Notes on a nanobody against a HipA N-terminal subdomain 1 domain-containing protein

The surface covered by the binder is a mixed patch of loops, strand edges and helix ends on a HipA N-terminal subdomain 1 domain-containing protein from Bacteroidota. The chain modelled may be only one domain of the full protein. The binder was a nanobody, which reached this patch with its three variable loops, CDR1, CDR2 and CDR3. Both chains are numbered sequentially from their first residue.

Target: MINYLKQLFSKSEEPHADVEVLLPKGENATFELRVDKLVIGTLHCENGVWEFKYTEDFKKNGGNYNHIAGFSNLNKVYTNDSLWPFFQTRIPGLKQPAVKEILKKEHINESNELELLKRFGKKTISNPYELELV

Starting nanobody: QVQLVESGGGLVQAGGSLRLSCTASGYISNIYRMAWYRQAPGKERELVAAISRLGITKYADSVKGRFTISRDNTKNTVSLQMDSLKPEDTAVYYCNAKVQLRDDDDDYDFWGQGTQVTVSS

This is the structural model for those sequences.
Amino acid sequence: MINYLKQLFSKSEEPHADVEVLLPKGENATFELRVDKLVIGTLHCENGVWEFKYTEDFKKNGGNYNHIAGFSNLNKVYTNDSLWPFFQTRIPGLKQPAVKEILKKEHINESNELELLKRFGKKTISNPYELELV
Amino acid sequence: QVQLVESGGGLVQAGGSLRLSCTASGYISNIYRMAWYRQAPGKERELVAAISRLGITKYADSVKGRFTISRDNTKNTVSLQMDSLKPEDTAVYYCNAKVQLRDDDDDYDFWGQGTQVTVSS
């Protein structure tokens, strides 16, 4: 924890072109999966490893809502080295010309799941859930 | 059941290149991520590279800039181009596919039988 600031400021030397860090070192992010005013679960990324879990509020008060596809156990902490399909569908096909132009214009690394999810992941036509960066 | 068949392994001199290929068959519609793992004698199996259905790639630090993973979703094939090979890359390389079924708690991993890569100095 204490060395986290050192990692954030350790970019003083430009790396060679053939060395690429696909995800920022030590960078993490948390998203809340929401419907209406209810926070269903949290999606956390740390060093390219994803974690999803349901909130206690959803466990107590979410009886009117179905479980999220692929996450049938309310008490399990799910971990994965890649985004699960439920979250992957929020990222558009990267080969589409309009998407490529956005990636280039905004300097988004197309190999970085976290950057892609931050840019494209908030809403999807596939379901009513919103994914909010916190 | 998903079946994975690897090819392309072999013996190569340090600094050389190899291209591994893996083709999936069977009930393949639910594969959402394909990957290459490797295992050297006496070591744990480690992730080398992964690619999602959308083409998003991830690499182990030890192979970044030297290895390239690619996929063809229409043929359910994943390839690993390995350039600038080092003796430390010597291992059995395994193809892996992750599958999520709608009504299950866990993902399923399917594995190929592995292909040997040997890099001589």
């Amino acid at each position: 924890m204490i060395n986290y600031l050192k990692q954030l400021f350790s970019k003083s030397e430009e790396p060679h072109a053939d060395v690429e860090v696909l995800l920022p070192k030590g960078e993490n992010a948390t998203f809340e999966l929401r419907v209406d005013k209810l926070v269903i679960g949290t999606l956390h990324c740390e060093n390219g490893v994803w974690e999803f879990k349901y909130t206690e509020d959803f466990k107590k008060n979410g009886g009117n809502y179905n479980h999220i596809a692929g996450f049938s156990n309310l008490n399990k902490v799910y971990t994965n080295d890649s985004l699960w399909p439920f979250f992957q569908t929020r990222i558009p096909g990267l080969k589409q010309p309009a998407v490529k132009e956005i990636l280039k214009k905004e300097h988004i690394n197309e190999s970085n799941e976290l950057e892609l999810l931050k840019r494209f992941g908030k809403k999807t036509i596939s379901n009513p859930y919103e994914l909010e960066l916190v | 059941q998903v079946q994975l068949v690897e090819s392309g392994g072999g013996l190569v001199q340090a600094g050389g290149s190899l291209r591994l290929s893996c083709t999936a068959s069977g009930y393949i519609s639910n594969i959402y991520r394909m990957a290459w793992y490797r295992q050297a004698p006496g070591k744990e199996r480690e992730l080398v590279a992964a690619i999602s259905r959308l083409g998003i790639t991830k690499y182990a630090d030890s192979v970044k800039g030297r290895f390239t993973i690619s996929r063809d979703n229409t043929k359910n094939t994943v390839s690993l181009q390995m350039d600038s090979l080092k003796p430390e890359d010597t291992a059995v390389y395994y193809c892996n596919a992750k599958v999520q079924l709608r009504d299950d708690d866990d993902d399923y991993d399917f594995w190929g039988q592995g292909t040997q890569v040997t890099v001589s100095s």

In the starting model, CDR1 sat over the middle of the patch. Binder Y32 hydrogen-bonded to target N80 and rested against P85, while binder R33 formed a salt bridge with target D81. CDR2 lay to one side, with L54 against target Q88 and I91, I56 against S111, E113 and L116, and K58 bonded to the backbone of D81. CDR3 carried a run of aspartates. Of these, D105 hydrogen-bonded to target S72 and the backbone of N73, and D106 paired with K76.

The structures and the outcomes below are all computed; none of the binding effects was measured in an experiment.

D106Y/D109N was made on the starting design, with both changes in CDR3. The variant was more likely to bind, by the model, and became the baseline. D106 had held a salt bridge with target K76. Y106 instead lay against G70, F71, W84 and P85, and hydrogen-bonded to the backbone of A69 and F86. N109 came only lightly near S12, where D109 had made no steady contact. A likely reason is that a large aromatic side chain suited this partly greasy surface better than a charged one, but the two changes were not separated and the whole pose moved.

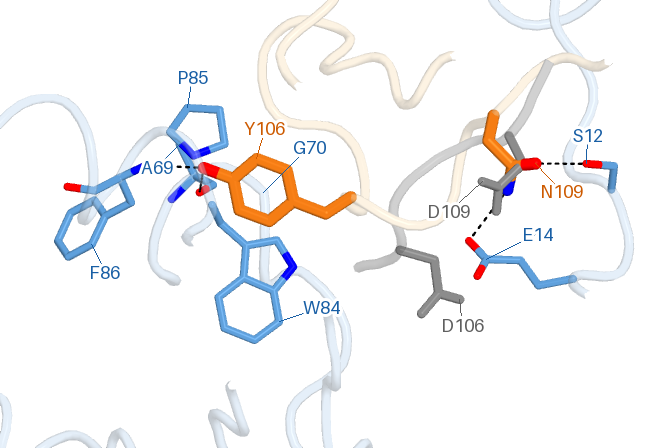
Close-up of D106Y/D109N, with the old side chains in gray, the new ones in orange and target residues including G70, W84, P85 and F86 in blue. Only one of the repeated predictions is pictured each time, with dashes for its possible hydrogen bonds; the discussion ignores those that don't recur across predictions.

R33N/L101P was made next, pairing a CDR1 change with a CDR3 change. This variant was far less likely to bind, by the model, and the baseline stayed as it was. R33 had bridged to target D81 and rested on S82, while L101 had only grazed F9. The model settled on no reliable placement for the variant, so its new contacts cannot be read. Losing the positive charge opposite D81 may have hurt, but so may the proline in CDR3, and this pair could not tell them apart.

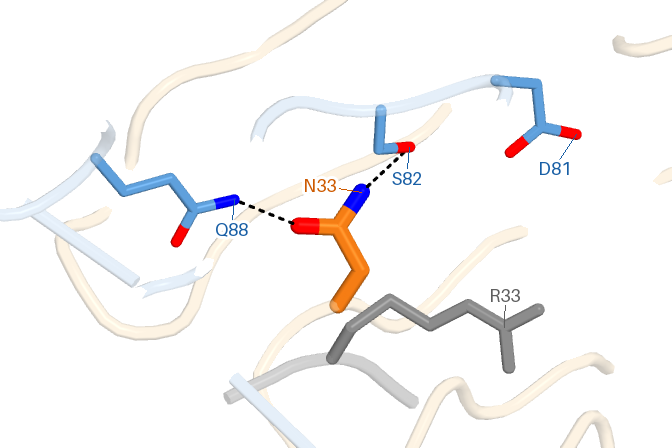
Close-up of R33N from the R33N/L101P variant, with target residues D81, S82 and Q88.

Q100L, in CDR3, gave a variant inferior to the baseline by the score, and it was not kept. Q100 had touched target P85 lightly; L100 touched G70 just as lightly, in a shifted pose. The leucine gave up polarity without gaining a firm greasy contact, which may be why it did not help, though contacts this slight explain little.

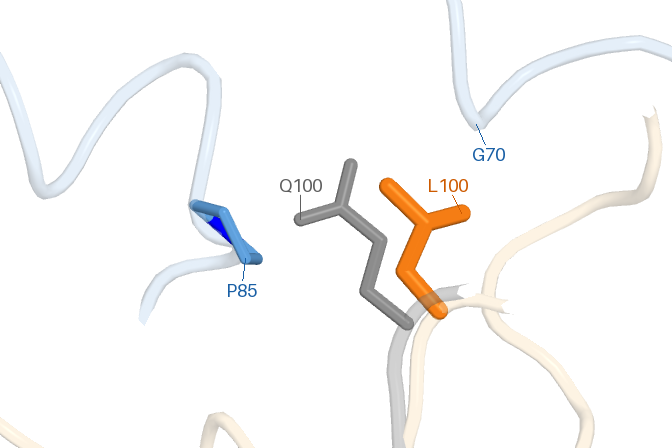
Close-up of Q100L, with target residues G70 and P85.

R33K/I56Q changed CDR1 and CDR2 together. By the score the variant was far inferior, so R33 and I56 both remained. In the baseline, R33 bridged to target D81 and I56 rested on S111 and E113. Again no dependable placement emerged. Lysine keeps the positive charge, so charge alone would not account for the drop; exchanging greasy I56 for polar glutamine may have contributed, but the pair leaves that open.

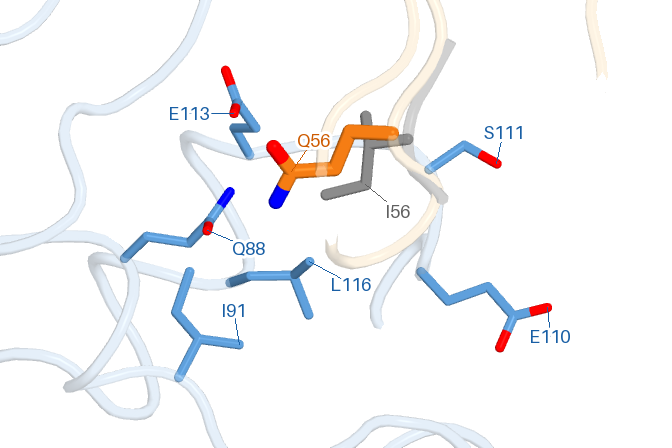
Close-up of I56Q from the R33K/I56Q variant, laid onto the earlier design's pose, with target residues including I91, S111, E113 and L116.

A50S, in CDR2, came out level with the baseline by the score, and A50 was retained. Alanine and serine each made only slight contact with target D81. The pose moved and binder K58 no longer rested on D81, with no clear effect. The small difference in size between the two side chains probably explains why so little changed.

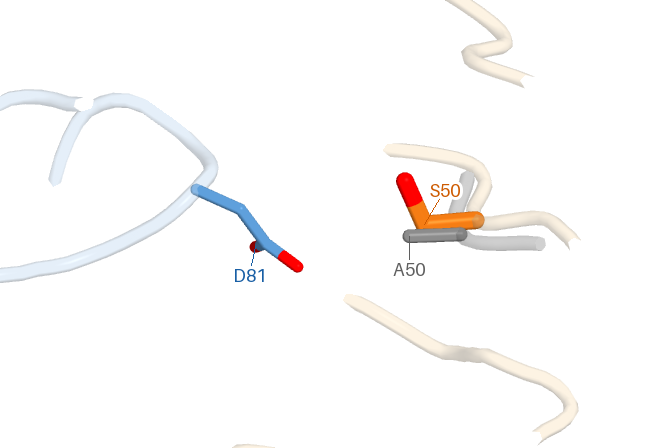
Close-up of A50S, with target residue D81.

L54Q, also in CDR2, was superior to the baseline by the score and was carried forward. L54 had rested on target Q88 and I91. Q54 kept both contacts, added P92, and formed a backbone-to-backbone hydrogen bond with L94. The pose shifted, and Y32 regained its hydrogen bond to N80 while its backbone bonded to Q88. Glutamine is close to leucine in size but polar, which probably suited a spot where greasy and polar groups lie side by side.

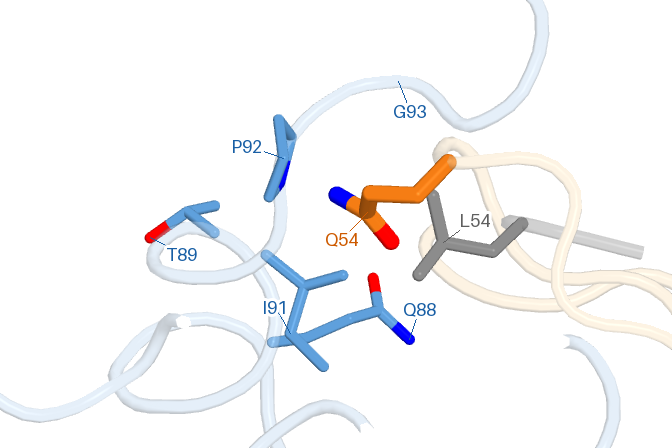
Close-up of L54Q, with target residues Q88, T89, I91, P92 and G93.

Y32L was made in CDR1. The model rated this variant far less likely to bind, and Y32 was kept. The tyrosine had hydrogen-bonded to target N80, rested on P85 and Q88, and bonded to Q88 through its backbone. With leucine, no trustworthy pose was found. Leucine cannot hydrogen-bond through its side chain and has no aromatic ring, so losing the N80 bond is a plausible cause.

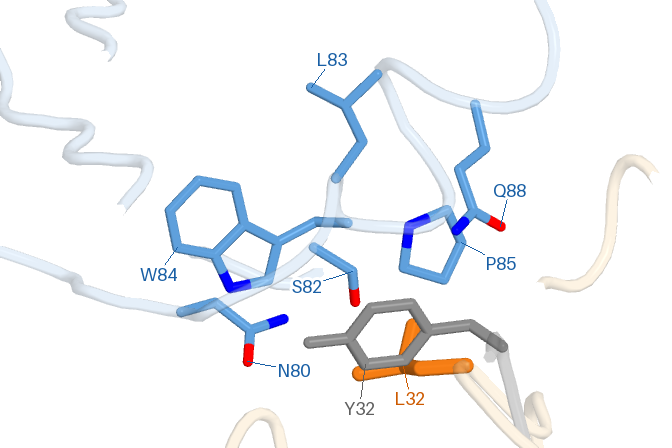
Close-up of Y32L, with target residues N80, S82, L83, W84, P85 and Q88.

Q54T/G55Y altered two neighbors in CDR2. It proved inferior by the score, and the baseline was unchanged. T54 kept the backbone-to-backbone bond with target L94 but lost the side-chain contacts with Q88, I91 and P92. Y55 rested on K95, where G55 had only brushed L94. Threonine is shorter than glutamine, and its lost reach may have outweighed the tyrosine's new contact, although the two effects were not separated.

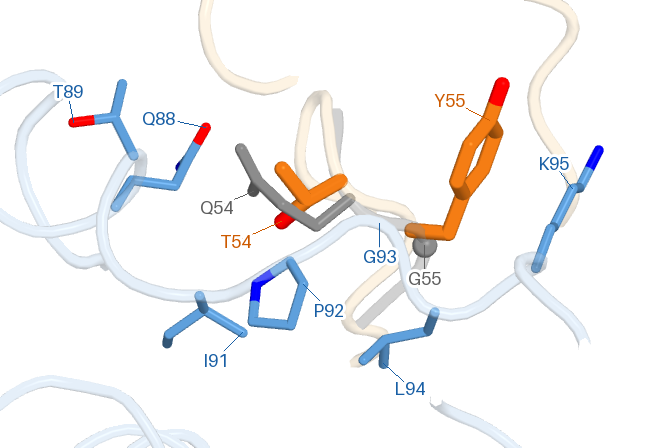
Close-up of Q54T/G55Y, with target residues including Q88, I91, P92, L94 and K95.

R33S was made alone in CDR1. The variant was far inferior by the score, and R33 stayed. The arginine's salt bridge with target D81 was gone, and S33 made no steady contact of its own. Binder K98 formed a salt bridge with D81 instead, yet the score still fell. Serine is probably too small to replace what arginine did here.

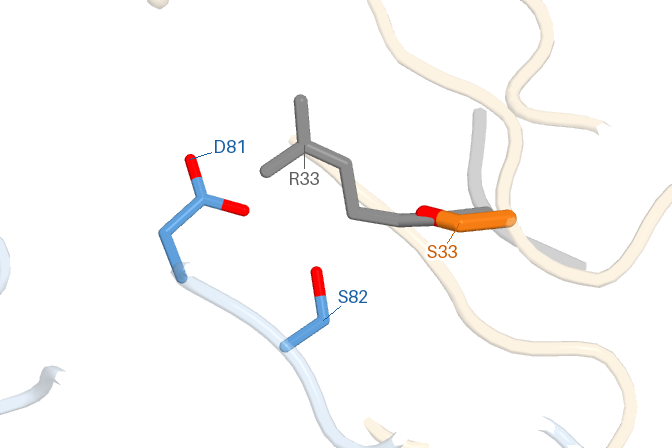
Close-up of R33S, with target residues D81 and S82.

G55P, in CDR2, was more likely to bind, by the model, than the baseline it was built on, and P55 was carried forward. G55 had only brushed target L94, whereas P55 rested on K95. Next to it, the Q54 side chain gained hydrogen bonds to the backbone of Q88 and I91 and a contact with L94, while giving up P92. The added bulk of proline may have favored this arrangement of its neighbor.

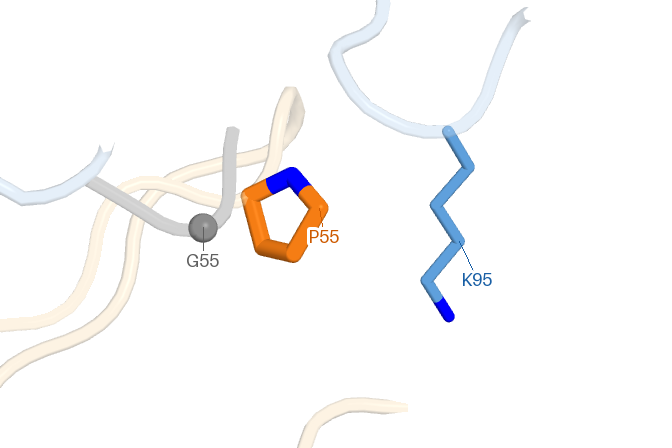
Close-up of G55P, with target residue K95.

S52H, in CDR2, was less likely to bind, by the model, and S52 was retained. The result is puzzling, because H52 appeared to gain: it hydrogen-bonded to target S82 and E113 and rested on Q88, which S52 had only just reached. The pose moved, and Y32 lost its backbone bond to Q88. The contacts do not explain the drop; the larger ring may simply have fitted poorly.

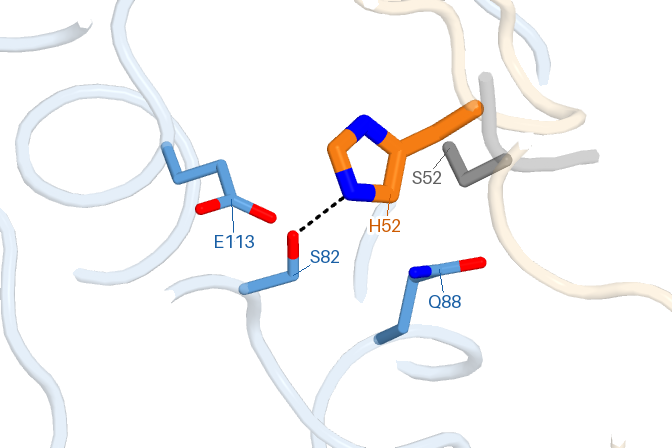
Close-up of S52H, with target residues S82, Q88 and E113.

Y32H returned to CDR1. By the score it was inferior, though not by the wide margin of Y32L, and the tyrosine was kept. H32 still rested on target P85, but the hydrogen bond to N80 and the backbone bond to Q88 were both missing. An aromatic ring alone therefore seemed insufficient, and the lost polar contact with N80 is a reasonable suspect.

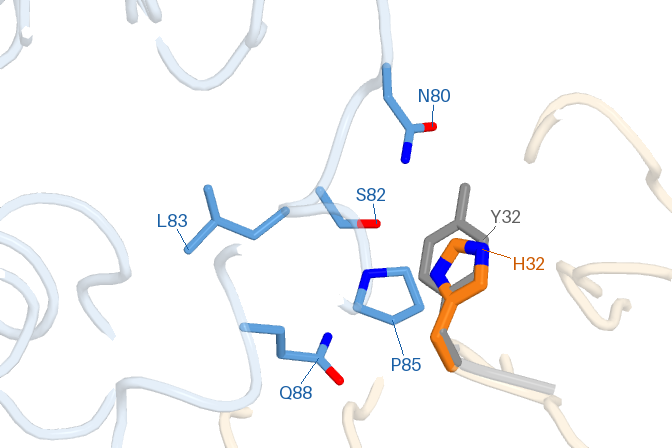
Close-up of Y32H, with the old binder laid onto the new pose and target residues N80, S82, L83, P85 and Q88.

T57E/D105Y joined a CDR2 change to a CDR3 change. The variant was inferior by the score and was set aside. T57 had hydrogen-bonded to target S111; E57 did so only through its backbone. D105 had rested on F71, S72 and Y78 and bonded to Y78, whereas Y105 moved to G70 and W84. Binder Q100 also lost its contact with W84 and its bond to the backbone of G70. The bulky tyrosine may have disturbed CDR3, but the share owed to T57E is unknown.

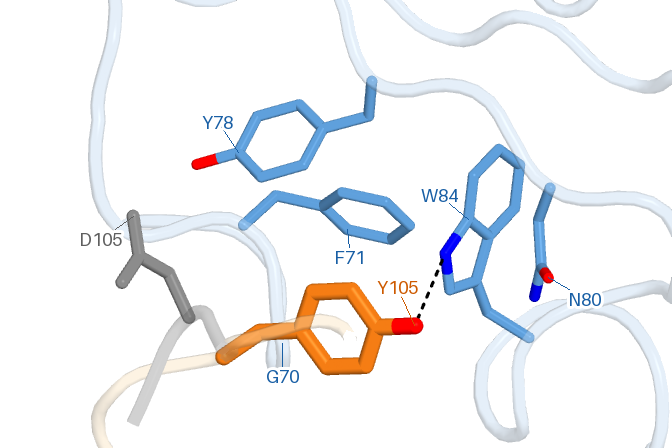
Close-up of D105Y from the T57E/D105Y variant, with the old binder laid onto the new pose and target residues G70, F71, Y78, N80 and W84.

R33N, this time without L101P, was about as likely to bind as the baseline, by the model. R33 was kept. The salt bridge with target D81 disappeared, but N33 hydrogen-bonded to S82 and Q88, and binder K98 bridged to D81. Unlike serine, asparagine seems to have offered enough polar reach to compensate. The result also casts suspicion on L101P in the earlier pair, though that pair was built on a different baseline.

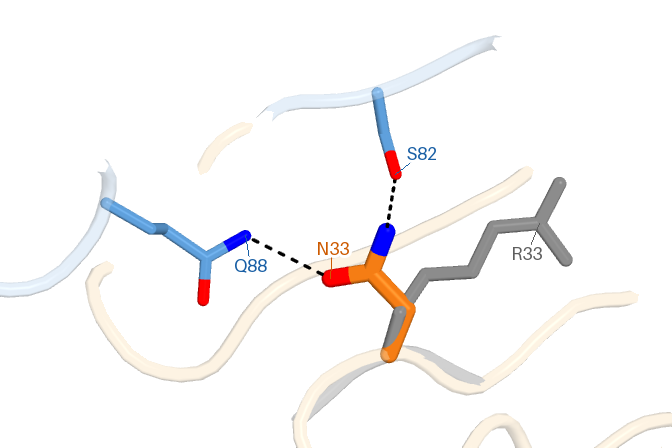
Close-up of R33N alone, with the old binder laid onto the new pose and target residues S82 and Q88.

K98L, in CDR3, left the variant far inferior by the score, so K98 remained. The lysine had hydrogen-bonded to target N80; L98 rested on P85 instead. The pose shifted, and Y32 lost its own bond to N80 while Q54 lost contact with Q88. A greasy side chain cannot replace lysine's polar contact, which probably accounts for much of the fall.

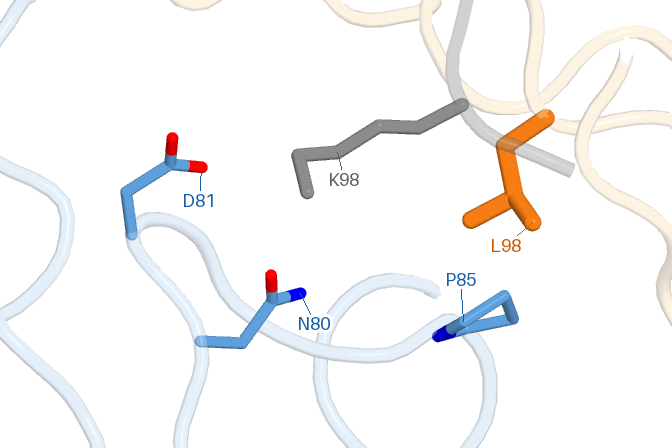
Close-up of K98L, with target residues N80, D81 and P85.

P55Q, in CDR2, was inferior to the baseline by the score, and P55 stayed. Q55 still rested on target K95, so that contact cannot account for the difference. What vanished were the Q54 side chain's bonds to the backbone of Q88 and I91 and its contact with L94, the same ones that had appeared with G55P. The proline's benefit may therefore come mostly through its neighbor.

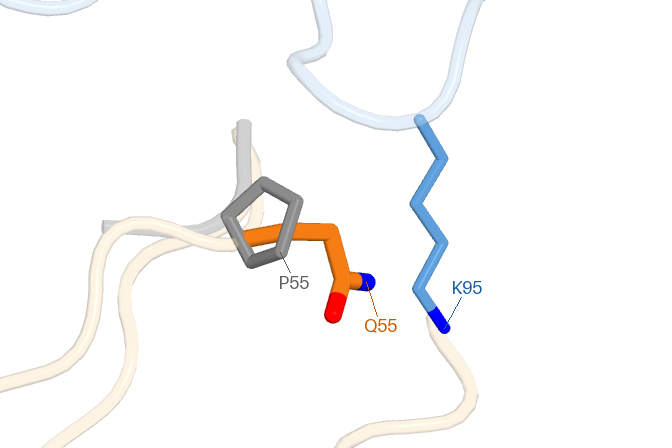
Close-up of P55Q, with the old binder laid onto the new pose and target residue K95.

K98Y was made at the same CDR3 position as K98L. It too was far less likely to bind, by the model, and the baseline held. Y98 rested on target P85 but lost the bond to N80, and Y32 lost its bonds to N80 and Q88. Binder Y37 gained a hydrogen bond to D81, without rescuing the score. The uncharged, bulky ring seems a poor substitute for lysine here.

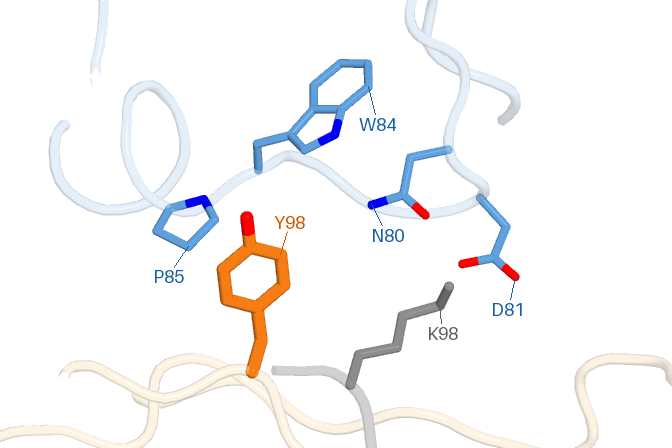
Close-up of K98Y, with target residues N80, D81, W84 and P85.

The best design overall was therefore the G55P variant, carrying D106Y, D109N, L54Q and G55P. By the model it was far more likely to bind than the starting nanobody.

Final nanobody: QVQLVESGGGLVQAGGSLRLSCTASGYISNIYRMAWYRQAPGKERELVAAISRQPITKYADSVKGRFTISRDNTKNTVSLQMDSLKPEDTAVYYCNAKVQLRDDDYDYNFWGQGTQVTVSS

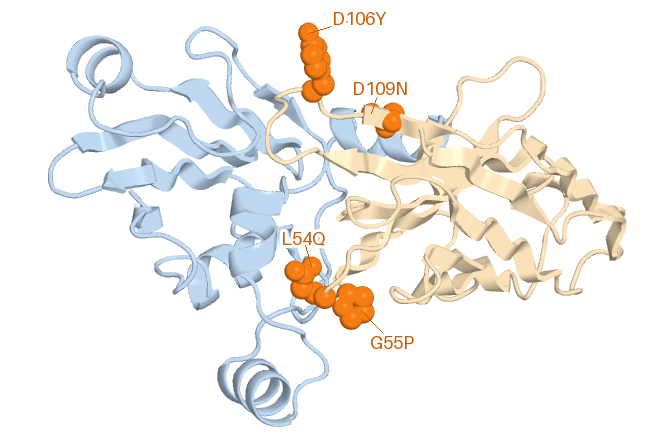
The whole final complex, with the target in pale blue, the binder in pale orange and the side chains that differ from the start as orange spheres.

For this target, the predictions favor a polar center with well-fitted loops around it. At binder position 32, they favor tyrosine, which can both rest on target P85 and hydrogen-bond to N80; histidine and especially leucine fared worse. At 98, keep lysine near N80, since leucine and tyrosine both scored far lower. At 33, arginine facing D81 works and asparagine matched it, so the salt bridge is not indispensable, but serine is to be avoided.

In CDR2, glutamine at 54 was favored over leucine, and proline at 55 over glycine or glutamine. Small residues at 50 were interchangeable, while histidine at 52 was unfavorable despite its extra contacts. In CDR3, glutamine at 100 was preferred to leucine. Tyrosine at 106 is promising beside G70, W84 and P85, but its gain came together with D109N. Doubt also remains over I56Q, T57E, D105Y and L101P, each seen only in a losing pair; until they are tested singly, keeping I56, T57, D105 and L101 is the cautious choice.